Q: The target is a eukaryotic thymidylate kinase: MAQQQARGAFIVFEGADRAGKSTQCQMLVEHLQAQGVAAELWRFPDRTTPIGKMINSYLTSQSDIDDAAVHLLFSANRWEKREELLRKLHEGTTLVVDRYAYSGVAFTAAKGLPGLDRAWCMAPDAGLPAPDAVFFLCLTVEQAAARGGYGEERYEKDEFQRKVLDQFHAMRGSSWRVVDASQSIDAIQQQLREQAAAVVARCQRGTSPVGKLWEGAQAGAGAPLSEINQ

The starting binder is: GDEDDEEDEKEMEKLAAQIFKALRMEAKQDPFNLSDELIKLINDIRRKLDKVSSKQFRMLEKHMGSMKLGYFIDNVLSDVPEDDD

This is the structural model for those sequences.
């Protein structure tokens, strides 16, 4: 009989511009803790690690790092946390993670730089732990524009945001839940709590081992739209 | 003309400095518990970014690097609620 071991859930939040993702992450962790679930809030990049300090130096100064190299540093930042992430899950701690490999891939690939296509951008993260659920908070570029003003000549910004959104959708898999971010904060949170509770319960039963990126239908396959409204 | 471009360049240089200031402040804080001072700075930057032209945006990118500007927009601005104004 295969070993069946209770574990925490690995839940990732992704989202495009102005989706309110951080607020939803915090509210979900607080809710789980209030329900007696061991839960922690994580984020990527983690700027406190050795690689994270290099990323932070890059981000806070006018000195540059090559775009491909910086992409690899963001991936390395996820790898350096892998053992702690797995240990926490196997100890029974649920992790609610604000951004993960999908953000890293989407933003680099959307820039359209020579040689940095989506396959190249994905490859460094292959083999990292796969989330049990990805909550993708989505506004259309038009909805995001309506909430925040654009300058008259900002068509390049709209186009880039659409490319980022396209990259996220290209990575959708069966663990993804696309959430309409135009709903109220409370309505979104109620949906998230219901879905997260189901994921936590499944992981506590110990019948679902932690998966690995990019196994299964990670590239080119999205969840049916009917799952978005759950 | 050239005088307008020079003024835009100086304005975008100032905006880039504000964005780097916000990035340095954010680096020293818990990203899930930012100070009121930083939140106000981020919202001031947001209002300025909402008004820049495509030409000005490209100038800003040259001052910062597109990856750093992209990080700020997608990882700092997106995580901070808009204020009432």

A: All structures and binding effects discussed here come from computational predictions of the complex, not from measurements.

Q: What do the binder mutations P31->L, F57->L and E82->L do together?

A: They are predicted to be severely damaging, so the starting binder remains the working design. Originally, loop residue P31 rests against target R43, F57 grazes target K157, and E82 forms a salt bridge with target R18. The mutant has no reliable placement on the target, and the mutations' separate effects are unclear.

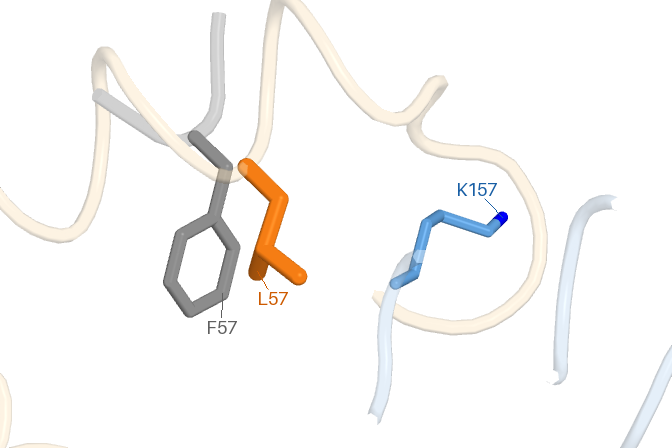
F57->L near target K157, with the old side chain gray, the new one orange and target residues blue. In every panel, a dashed line is a polar contact in that particular model; the text counts only contacts that most of the models share.

Q: What about F32->L with D74->F?

A: This mutant is expected to be a stronger binder and becomes the working design. In helix 4, D74 lies against target F107. Phenylalanine keeps the backbone hydrogen bond to target R99 and also reaches S103, V164 and F168, a largely nonpolar patch that plausibly suits a ring better than a charge. L32 keeps target L41 but trades R43 and D98 for Q26. Neither mutation is tested alone.

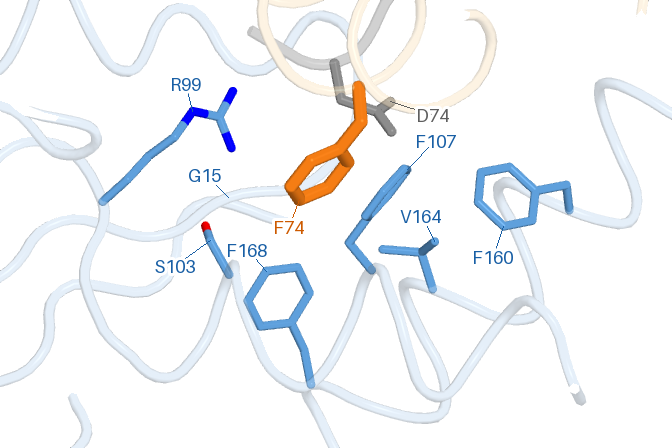
D74->F among target R99, S103, F107, V164 and F168.

Q: And L32->A with M67->E?

A: The pair ranks worse and is dropped. Alanine gives up target L41 and only brushes Q26. In helix 4, M67 touches target D67, V70 and F107; glutamate loses V70 and, although it pairs with target K111, sits near the like charge of target D67. Either change could be responsible.

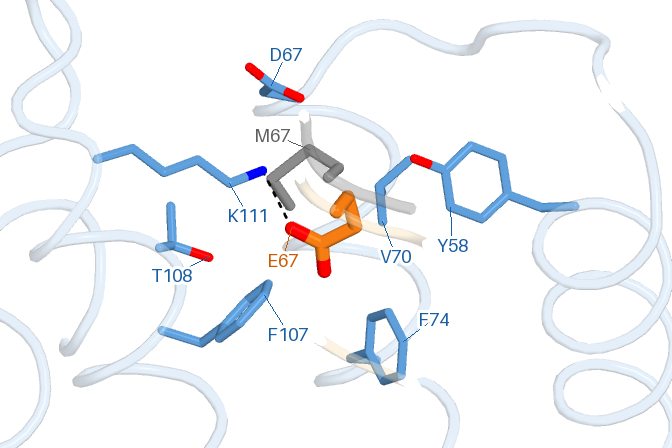
M67->E near target Y58, D67, V70, F107 and K111.

Q: How do E26->D, E61->P and G65->H fare?

A: The predicted effect is strongly negative, and they are discarded. Binder E26 and E61 form salt bridges with target R47 and K111 respectively, while G65 has no consistent partner. No dependable complex emerges for the mutant. A shorter acid, a proline in helix 3 or the loss of a flexible loop glycine could each contribute.

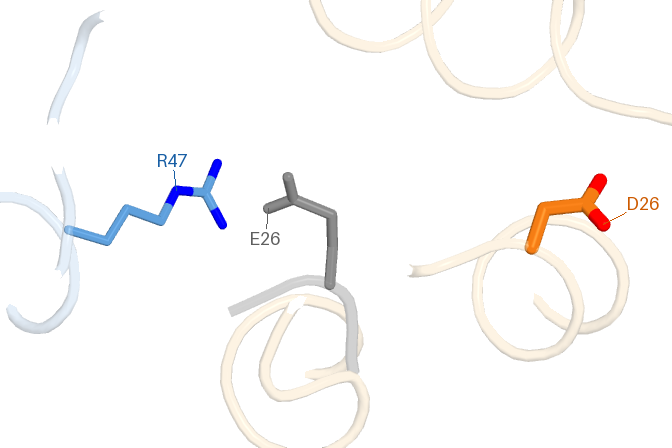
E26->D beside target R47, with the mutant overlaid on the earlier design's pose.

Q: What happens with E82->K?

A: It is predicted to be tolerated, with no real gain, so E82 stays. The salt bridge to target R18 disappears and lysine finds no lasting partner, suggesting that this bridge near the binder's tail contributes little.

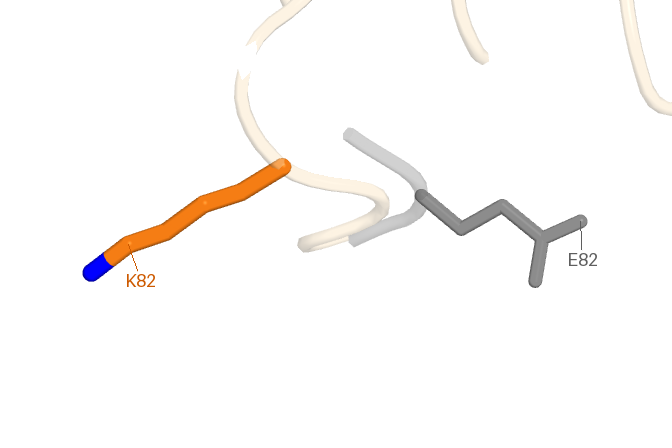
E82->K, with the old binder overlaid on the new pose and no target residue close enough to draw.

Q: And N75->Y?

A: It is predicted to be advantageous and joins the working design. In helix 4, asparagine touches only target R99, whereas tyrosine also reaches P45, S103 and F107. The added packing seems to outweigh a lost hydrogen bond between binder S78 and target R99.

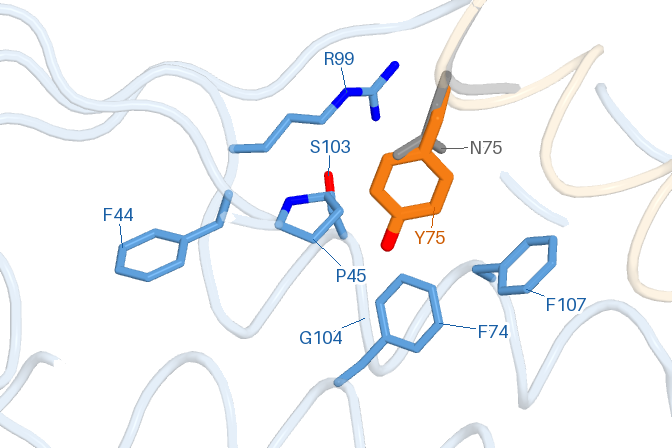
N75->Y among target P45, R99, S103 and F107.

Q: What does D50->Q with F74->E do?

A: The combination is expected to hurt and is set aside. In helix 2, glutamine loses D50's salt bridges to target R18 and K157. Glutamate at 74 retains the backbone bond and target F107 but loses packing with R99, S103, F160, V164 and F168. Both losses may matter.

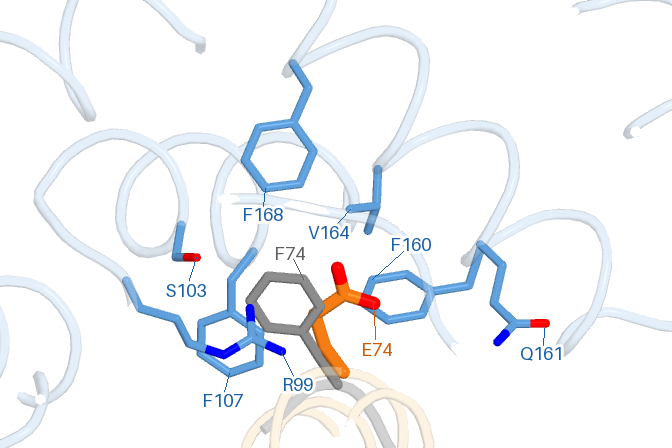
F74->E near target R99, F107, F160, V164 and F168.

Q: What about R46->D with F74->A?

A: This mutant ranks far worse and is not kept. Binder R46 sits near the like charge of target R18, so an acid might seem attractive, but alanine removes the ring from the nonpolar patch. No trustworthy binding position is found. That fits a need for bulk at 74, though R46->D may share the blame.

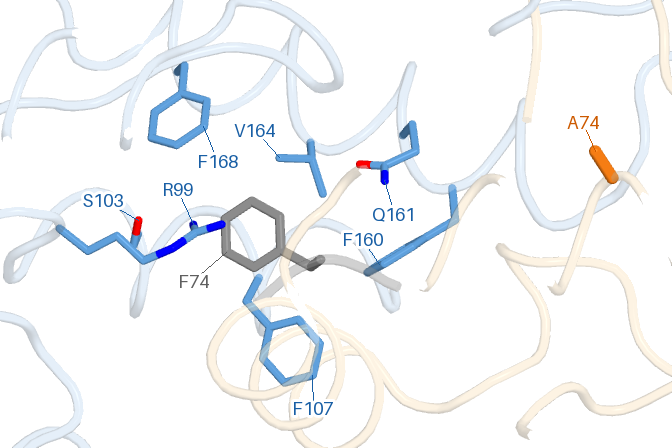
F74->A near target F107, F160, V164 and F168, with the mutant overlaid on the earlier design's pose.

Q: How about L32->W, V52->L and E82->D?

A: Together they are expected to help, and all enter the working design. Where L32 touches target L41, tryptophan spreads across S22, Q26, L41, W42, R43 and D98, hydrogen bonding to D98 and, through its backbone, to Q26. Position 52 loses a faint contact with target Y155, and D82 preserves the bridge to target R18. Tryptophan is the likeliest contributor, though it is not isolated.

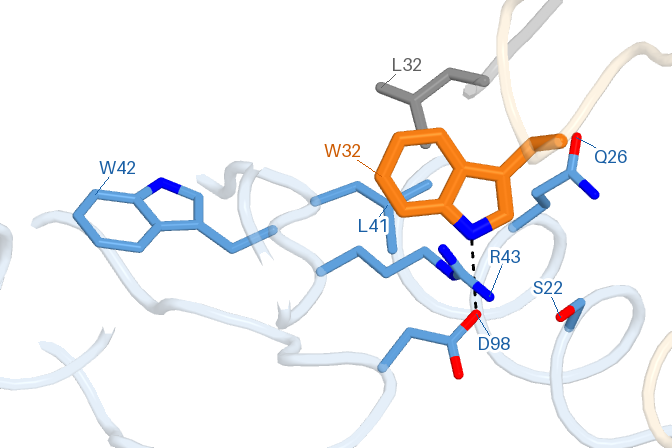
L32->W among target S22, Q26, L41, W42, R43 and D98.

Q: And S78->I with D79->F?

A: A much weaker binder is expected, so both are rejected. In helix 4, S78 hydrogen bonds to target D17, Q161 and the R18 backbone, while D79 pairs with target K21, R43 and R99. Isoleucine merely rests on target A16 and D17, and phenylalanine on S22, R43 and D98. Packing apparently cannot replace this polar network.

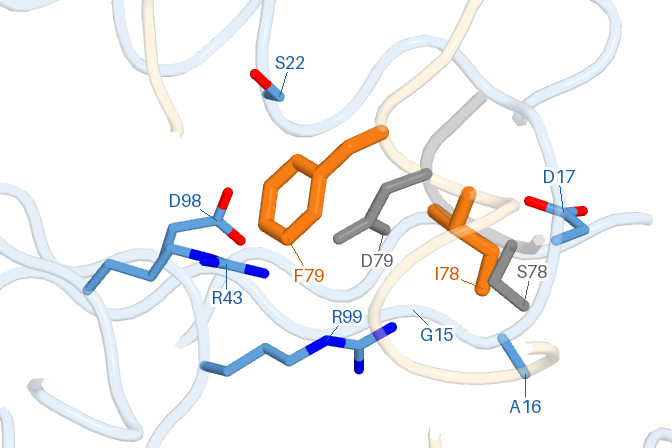
S78->I and D79->F near target A16, D17, S22, R43, D98 and R99.

Q: What does M67->D do?

A: Its predicted effect is negative, and methionine stays. Aspartate gains a hydrogen bond to target Y58 and a salt bridge to K111, but loses V70 and F107 and lies near target D67. As with glutamate, the charge probably suits this spot poorly.

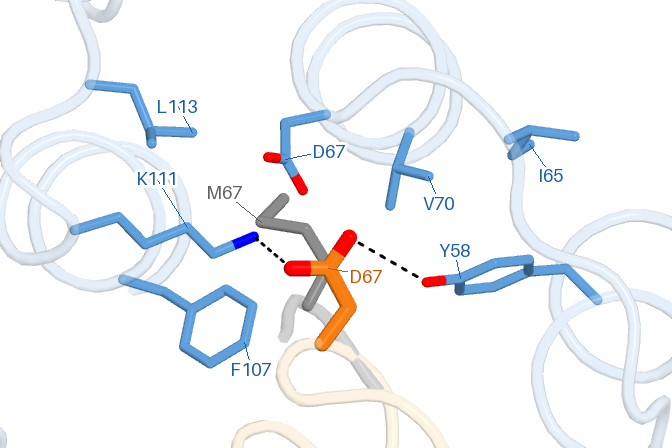
M67->D near target Y58, D67, V70, F107 and K111.

Q: What about W32->F with M67->F?

A: The pair ranks about level, leaving the working design unchanged. F32 keeps most of tryptophan's packing but not its hydrogen bonds. F67 keeps methionine's partners and adds target Y58 and F74. Both rings appear acceptable, although a gain could be masking a loss.

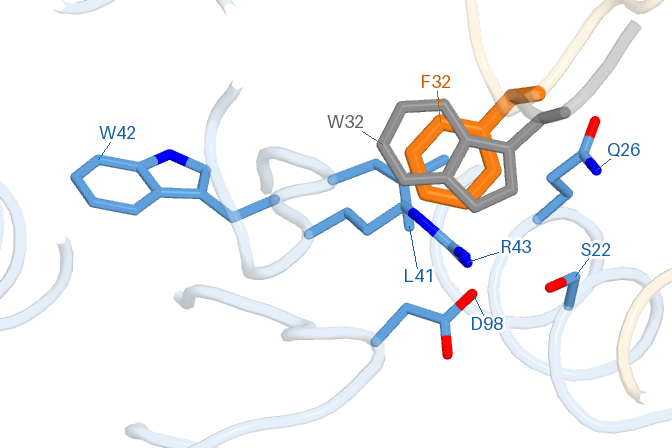
W32->F near target Q26, L41, W42, R43 and D98.

Q: And G70->W with D79->L?

A: They are predicted to be damaging and are left out. In helix 4, tryptophan packs against target F107, K157 and F160, where glycine makes little contact. Leucine, however, replaces D79's salt bridges with simple packing against target R43. Losing the acid may again be costly, but the bulky tryptophan could also interfere.

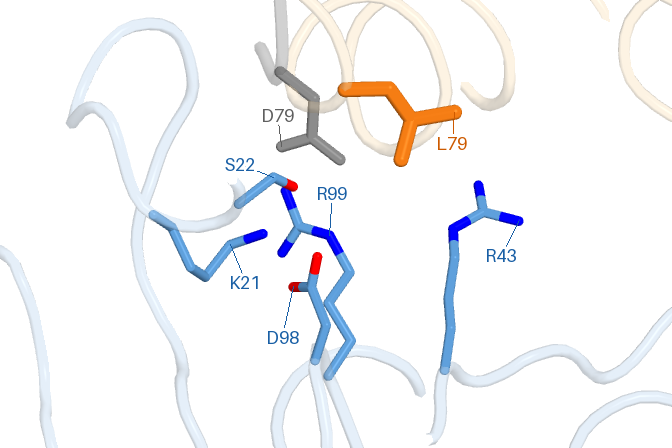
D79->L near target K21, R43 and R99.

Q: How does R24->L with S78->K fare?

A: It ranks worse and is not adopted. In helix 1, leucine touches target T60 just as arginine does. Lysine loses serine's hydrogen bonds and only lies against target A16, making position 78 the likelier cause.

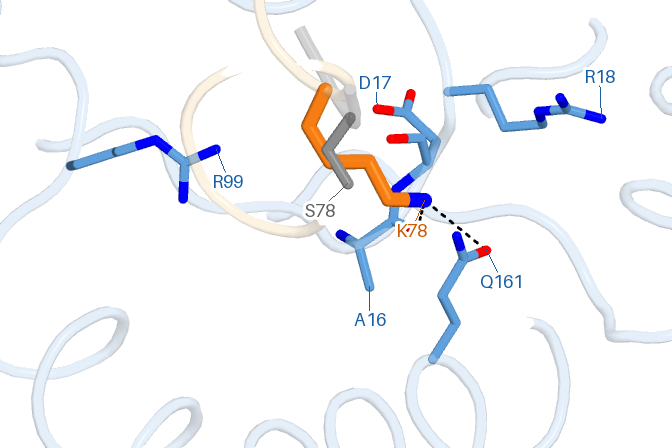
S78->K near target A16, D17, R18 and Q161.

Q: What if W32->F and M67->F are combined with Y75->N?

A: That is expected to give a weaker binder, so the working design stands. F32 again lacks tryptophan's hydrogen bonds, and F67 touches target Y58, V70 and F74. Asparagine hydrogen bonds to target R99 but gives up P45, F74, S103 and F107. Since the two phenylalanines alone rank level, the decline points to losing Y75.

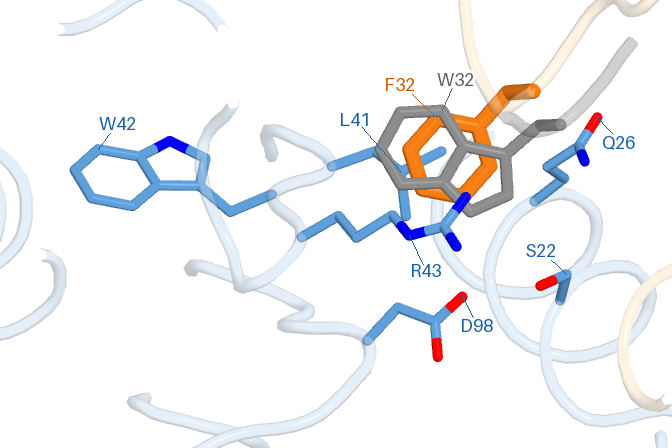
W32->F near target Q26, L41, R43 and D98.

Q: And K68->E?

A: It is expected to hurt, and lysine is retained. From helix 4, K68 hydrogen bonds to the backbone of target Y58, S61 and S63. Glutamate still touches Y58 but loses those bonds, presumably because it cannot donate to backbone carbonyls.

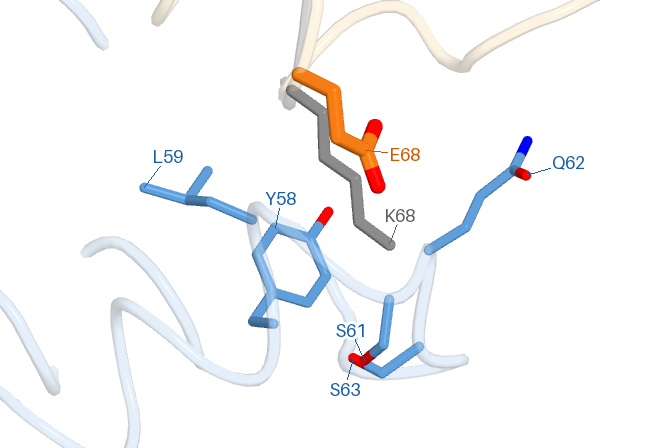
K68->E near target Y58, S61 and S63.

Q: Which design is best overall?

A: The one carrying F32->W, V52->L, D74->F, N75->Y and E82->D ranks far better than the start, with a confidently predicted interface: GDEDDEEDEKEMEKLAAQIFKALRMEAKQDPWNLSDELIKLINDIRRKLDKLSSKQFRMLEKHMGSMKLGYFIFYVLSDVPDDDD

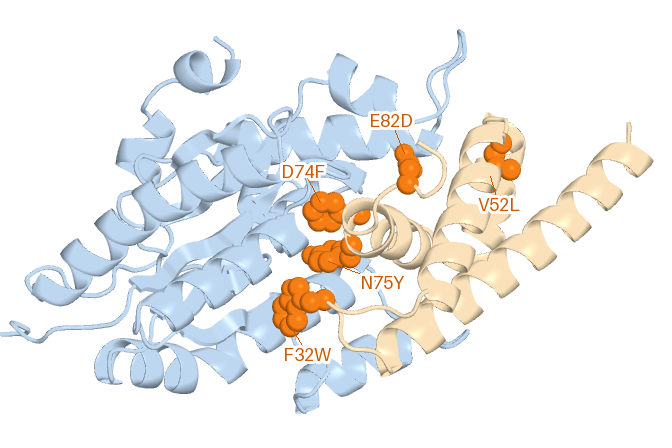
The final complex, with the target pale blue, the binder pale orange and side chains that differ from the start as orange spheres.

Q: What does this target want from a binder?

A: The predictions favor an interface centered on helix 4, with aromatic residues at binder positions 74 and 75: phenylalanine against target F107, F160, V164 and F168, and tyrosine against P45, R99 and F107. Nearby, they favor lysine at 68 for the target backbone, serine at 78 for hydrogen bonding, and aspartate at 79 for target K21, R43 and R99. Position 67 suits methionine or perhaps phenylalanine, and loop position 32 suits a large aromatic near target L41 and R43. The charge at 82 seems to matter little.

They disfavor acids at 67 and 68 and a return to asparagine at 75. On evidence from combined mutations only, they also argue against a small or acidic residue at 74, a bulky one at 78 and a nonpolar one at 79.